# A nanobody against ribosomal protein eL20

The binder covers a surface of mixed character: a run of strand, a pair of helical patches and a short loop, with polar and hydrophobic side chains close together. This surface belongs to large ribosomal subunit protein eL20 from Methanomethylophilaceae. Every structure and binding effect described here is predicted by computation, not measured.

Target sequence: MKAFRITGTYANPRKRQDFSIEMSGIDEVAVREKALSTLGSKHKLKRREIEIESIVEVPRDQVQSHVVQYEIGE

Starting nanobody: QVQLVESGGGLVQAGGSLRLSCVVSGSSFNDSEIGWYRQAPGKQRELVAAIASSGKAFYVDSVKGRFTISKDNAKKTVYLQMNSLKPEDTADYFCNLYYPYRPGGSVWGQGTQVTVSS

Structure prediction before any mutation:
Amino acid sequence: MKAFRITGTYANPRKRQDFSIEMSGIDEVAVREKALSTLGSKHKLKRREIEIESIVEVPRDQVQSHVVQYEIGE
Amino acid sequence: QVQLVESGGGLVQAGGSLRLSCVVSGSSFNDSEIGWYRQAPGKQRELVAAIASSGKAFYVDSVKGRFTISKDNAKKTVYLQMNSLKPEDTADYFCNLYYPYRPGGSVWGQGTQVTVSS
Repeated sequence: MKAFRITGTYANPRKRQDFSIEMSGIDEVAVREKALSTLGSKHKLKRREIEIESIVEVPRDQVQSHVVQYEIGE
Repeated sequence: QVQLVESGGGLVQAGGSLRLSCVVSGSSFNDSEIGWYRQAPGKQRELVAAIASSGKAFYVDSVKGRFTISKDNAKKTVYLQMNSLKPEDTADYFCNLYYPYRPGGSVWGQGTQVTVSS
């Protein structure tokens, strides 16, 4: 289980908004799907309205999400 | 501006209990993750317990069954109930609010000291 930081933008009525979210997963494909589902649900967005710009693995000591910190440390 | 204030630390005998509070002022409490961390002298800060925005709680193995994390969304407060305290629980305890949907969403409190005497 690895930690990733996913960044990009999503549609907003007036302008695109930046996002940054951390996810645990086996690989980039898994965390891409998790991020799209989470952002879509949170902001009521279709997948085409979300543009992922970066997915990078994050070392344990740089993880900010407490849930992700727990998930990678088990 | 988001601010976190921890309270409830102190000196307690082994086997005793303390309840820590983390009061959050400012922004997106309901959508944030809150974690309790502790740091003993000369050691790295370590996660103790976390509570997701949904209210789901997570505990590291060394505190499972002894500590309970909970939150009150109306009071914007997260609690850590610490039971069956051991001398090895002695540390500075910090809460951290993390808002997961925007860059730079992490804020630390100043900490509260817990000392467990044998």

Residues are numbered sequentially along each chain, without an antibody numbering scheme. Each variant makes one substitution in the best design so far.

## CDR1 and CDR3 around target His66

The predicted interface with binder Ile34 to Val is about as good as the starting one. Either side chain at this CDR1 position only grazes target His66, so losing a carbon probably matters little. Binder Pro103 picks up packing against target Asp18, but the starting design stays.

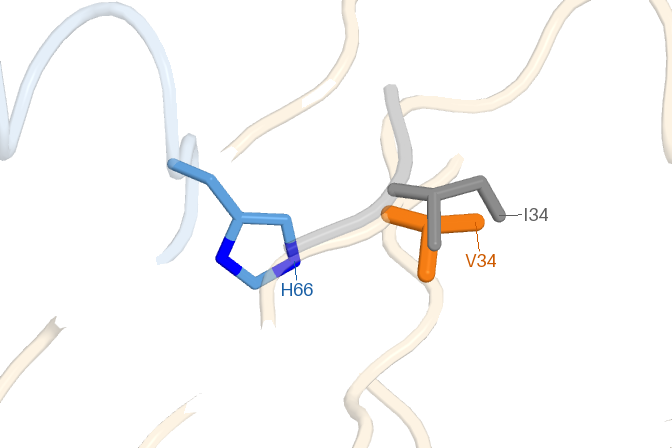
Ile34 to Val near target His66, with the old side chain gray, the new one orange and target residues blue. In every panel, a dashed line is a polar contact in that particular model; the text counts only contacts that most of the models share.

Swap binder Tyr98 to Arg, in CDR3, and predicted binding becomes far weaker. The tyrosine rests against target Gln64, Ser65 and His66, whereas the arginine variant cannot be placed reliably on the target. A long, positively charged side chain may suit this neutral polar patch poorly.

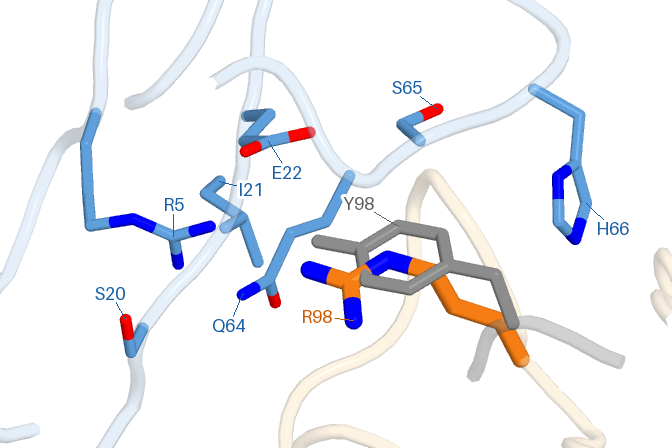
Tyr98 to Arg with target Ser20, Ile21, Glu22, Gln64, Ser65 and His66.

The binder's Gly105 to Ser variant brings no predicted gain or loss. Neither residue at this CDR3 position keeps a lasting contact with the target. Binder Tyr101 gains packing against target Leu39, without evident benefit, and glycine stays.

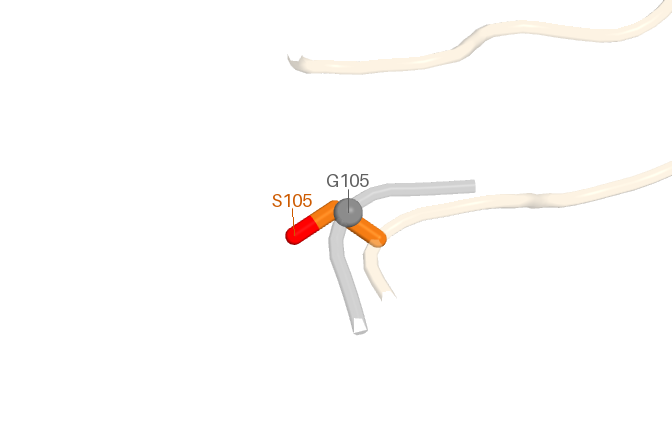
Gly105 to Ser, with no target residue close enough to draw.

With binder Glu33 to Ser, in CDR1, the predicted interface is worse. The glutamate hydrogen-bonds to target Ser65 and the backbone of His66 and Val67, and packs against Ser65 and Val67. Serine makes just a hydrogen bond to His66.

Nearby, binder Tyr37 trades its hydrogen bond to target His66 for one to Gln69, while binder Gly35 and Tyr98 also lose contacts with the histidine. Glutamate's reach and carboxylate oxygens appear to hold a wider network together.

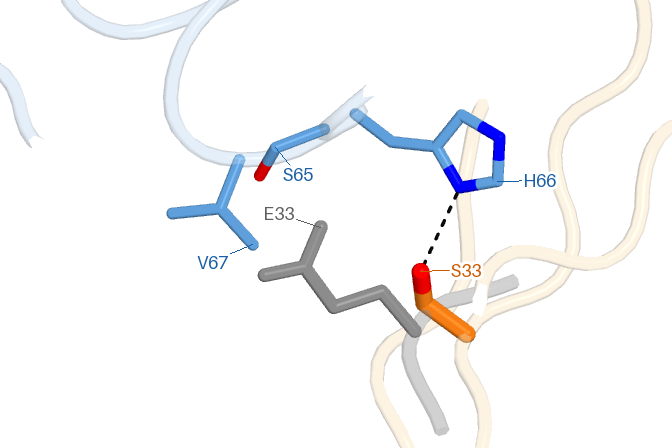
Glu33 to Ser with target Ser65, His66 and Val67.

Change binder Gly35 to Met and the nanobody is expected to bind far more weakly. This CDR1 glycine forms a backbone hydrogen bond with target His66, and with methionine no dependable complex emerges. Glycine's lack of a side chain may be what leaves room for the histidine.

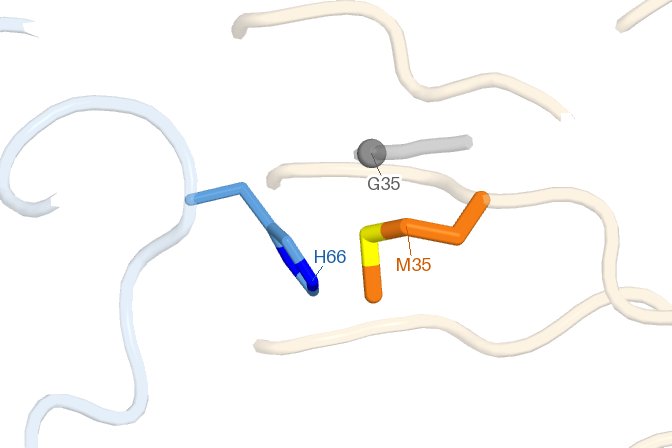
Gly35 to Met beside target His66.

The binder's Glu33 to Tyr variant is dropped, with far worse predicted binding. Glutamate's network around target Ser65, His66 and Val67 gives way to an uncertain binding position. A rigid ring with one hydroxyl probably cannot reproduce the carboxylate's hydrogen bonds.

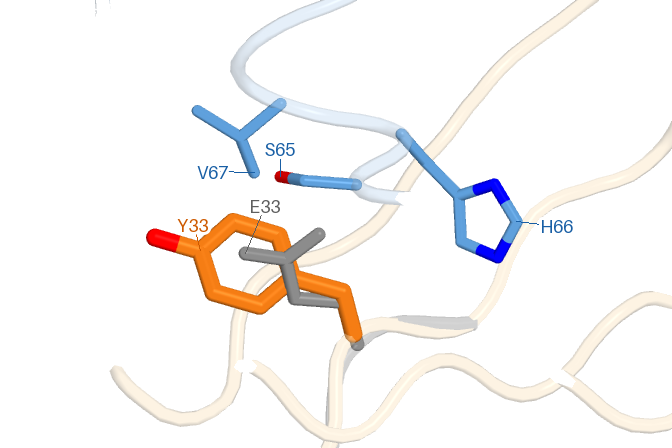
Glu33 to Tyr, laid onto the earlier design's pose, with target Ser65, His66 and Val67.

The modelled interface for binder Gly35 to Leu is far worse than that of the best design so far. As with methionine, the complex with its backbone bond to target His66 is no longer reliably found. Both results suggest too little space for a bulky side chain.

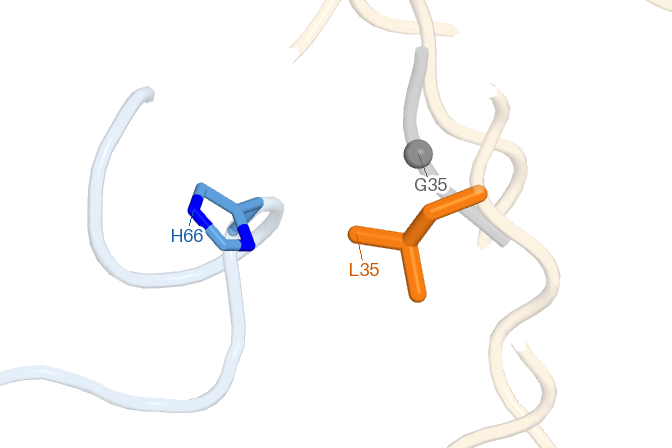
Gly35 to Leu beside target His66.

Swap binder Tyr98 to Asn and predicted binding stays about the same. Asparagine still packs against target Gln64 and His66, though no longer Ser65, and binder Glu33 loses its bond to the backbone of target Val67. An aromatic ring thus seems dispensable, perhaps because a flat, neutral amide also suits these polar neighbors. With no gain, tyrosine stays.

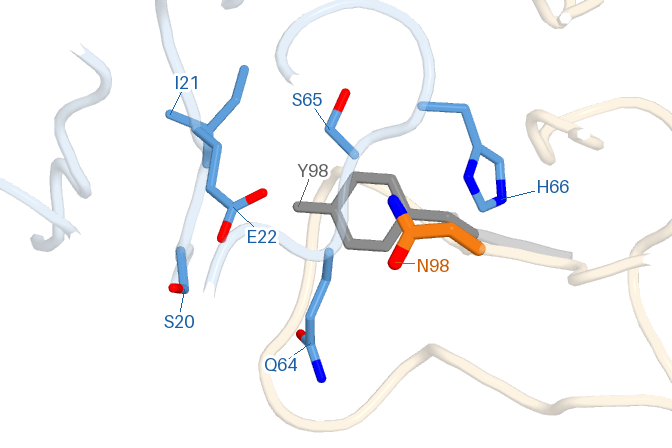
Tyr98 to Asn with target Ser20, Ile21, Glu22, Gln64, Ser65 and His66.

The binder's Tyr98 to Leu variant is set aside as a weaker predicted binder. Tyrosine's packing on target Gln64, Ser65 and His66 is replaced by no settled arrangement. Leucine is close to asparagine in size, so its branched shape or lack of polarity is a likelier cause than its volume.

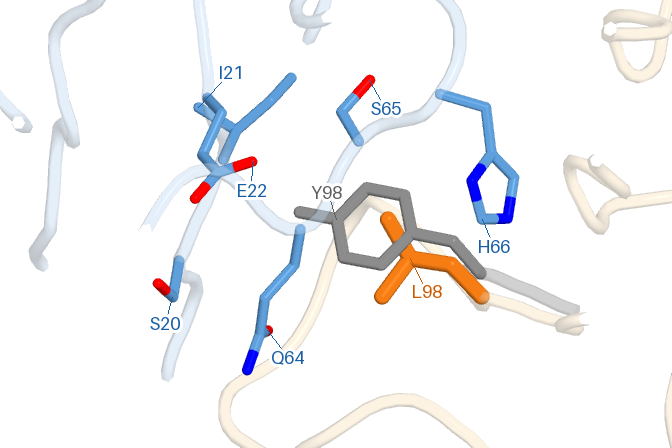
Tyr98 to Leu with target Ser20, Ile21, Glu22, Gln64, Ser65 and His66.

For binder Glu33 to Trp, the computed interface is far worse, and the nanobody again has no reliable position. Tryptophan is bulky and lacks the oxygens that glutamate offers target Ser65 and the adjoining backbone. With serine apparently too short and both aromatics ill-fitting, this site seems to need reach and hydrogen bonding together.

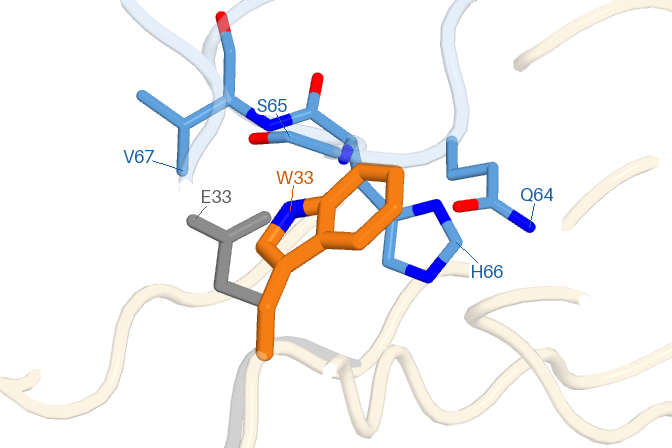
Glu33 to Trp, laid onto the earlier design's pose, with target Gln64, Ser65, His66 and Val67.

## CDR2 and CDR3 along the helix and strand

Change binder Phe58 to Met, in CDR2, and the nanobody is predicted to bind more strongly. Both residues pack against Val67 and Tyr70 on a target helix, so the contacts alone do not explain the gain. Flexible methionine may fit this hydrophobic patch more closely than a rigid ring. Met58 is carried forward.

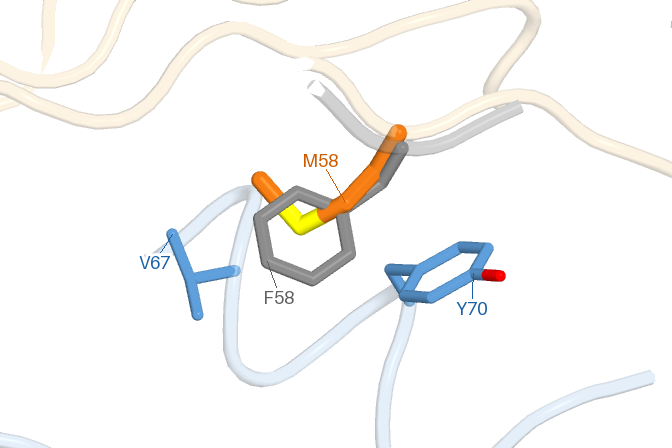
Phe58 to Met against target Val67 and Tyr70.

The binder's Asn96 to Asp variant, in CDR3, is dropped for weaker predicted binding. Both residues pack against target His66 and make the same kinds of hydrogen bond to it, including one through the backbone. The unchanged contacts leave the loss unexplained, though partly burying a negative charge could be costly.

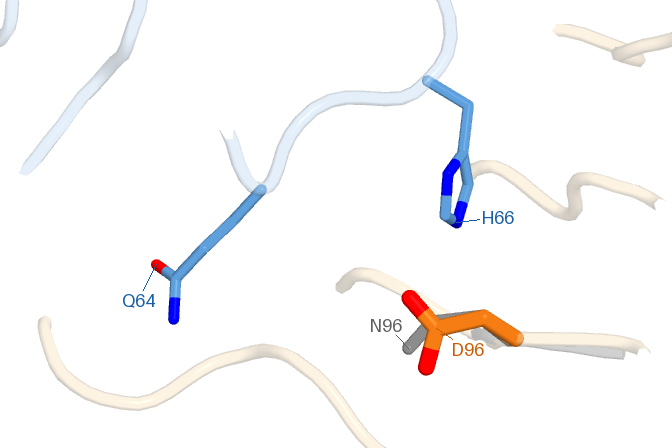
Asn96 to Asp with target Gln64 and His66.

The predicted interface with binder Pro103 to His is worse than that of the best design so far. This CDR3 proline lies against Phe19 and Ser20 on the target strand, while histidine keeps no consistent contact. Proline's compact ring probably supplies packing, and may also steady the loop by restricting its backbone.

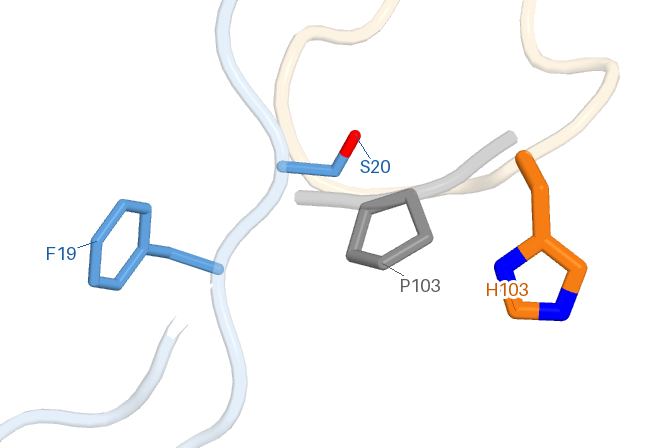
Pro103 to His with target Phe19 and Ser20.

Swap binder Tyr59 to Val, in CDR2, and the expected result is a stronger binder. Both side chains only brush target Tyr70, while binder Pro103, in another loop, gains packing against target Asp18. That contact also appears with Ile34 to Val, without benefit, so the cause remains unclear. Val59 joins Met58 in the best design so far.

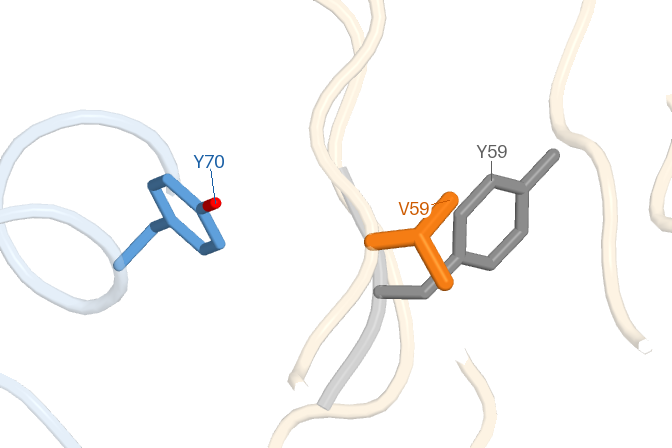
Tyr59 to Val near target Tyr70.

## CDR3 between the target's loop and strand

The binder's Tyr98 to Ala variant is predicted to bind worse and is not kept. Tyrosine's packing against target Gln64, Ser65 and His66 shrinks to slight contact with Gln64 and His66, and binder Glu33 stops packing on Ser65. Alanine is probably too small. Across all variants here, a neutral polar side chain with a flat group seems to fit best.

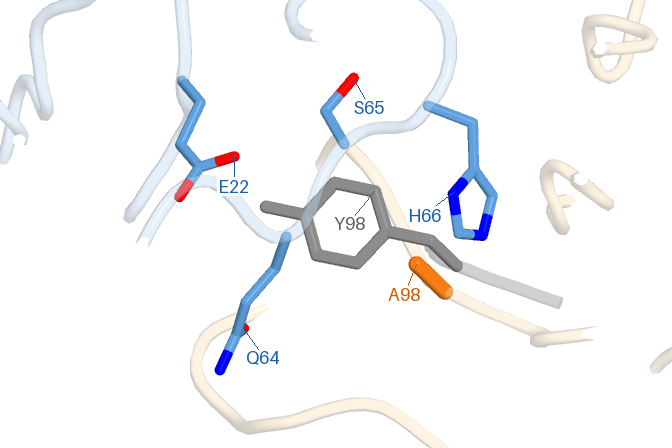
Tyr98 to Ala with target Glu22, Gln64, Ser65 and His66.

With binder Pro100 to Val, the predicted interface is better than that of the best design so far. Either residue makes only marginal contact with target Ser20 and Ile21, so direct contacts offer no explanation. Removing proline's backbone constraint may help CDR3 settle along the target strand. Val100 is kept.

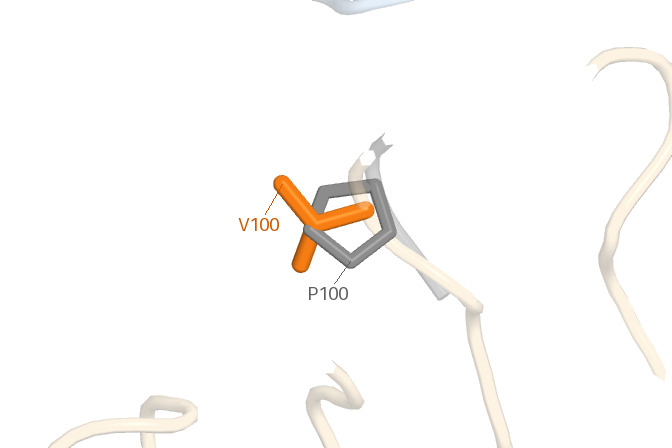
Pro100 to Val, with no target residue close enough to draw.

## The whole interface

The best design overall combines Phe58 to Met, Tyr59 to Val and Pro100 to Val. It is predicted to bind far better than the starting nanobody, and its interface is modelled with confidence.

Final nanobody: QVQLVESGGGLVQAGGSLRLSCVVSGSSFNDSEIGWYRQAPGKQRELVAAIASSGKAMVVDSVKGRFTISKDNAKKTVYLQMNSLKPEDTADYFCNLYYVYRPGGSVWGQGTQVTVSS

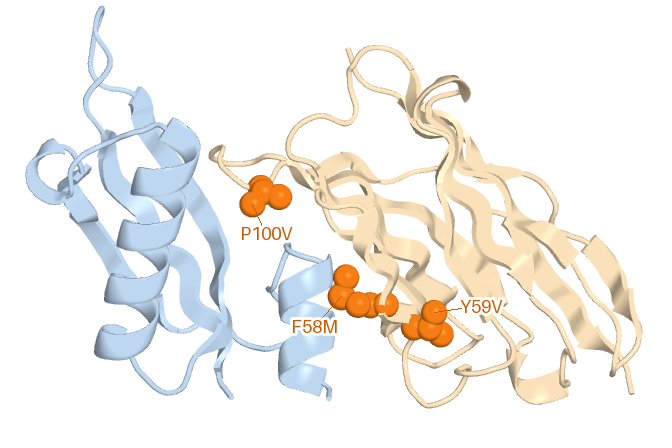
The final complex, with the target pale blue, the binder pale orange and side chains that differ from the start as orange spheres.

The predictions favor a binder built around target His66, which binder Glu33, Tyr37, Ala50, Asn96 and Tyr98 surround. They favor glutamate at binder position 33 for its hydrogen bonds, glycine at 35, a neutral amide at 96, and tyrosine or asparagine at 98.

On the target's helix, Val67 and Tyr70 take hydrophobic packing, with methionine preferred to phenylalanine at binder position 58, and binder Leu47 covers Gln69 and Tyr70. Along the target strand, binder Tyr101 and Arg102 make backbone hydrogen bonds to Ser20, and Pro103 packs alongside. Binder Asp31 forms a salt bridge with target Lys42, although no variant tests it. Valine is favored at binder positions 59 and 100 despite little direct contact.

The binder changes to avoid, on these predictions, are serine or large aromatics at 33, bulk at 35, aspartate at 96, arginine, leucine or alanine at 98, and histidine at 103.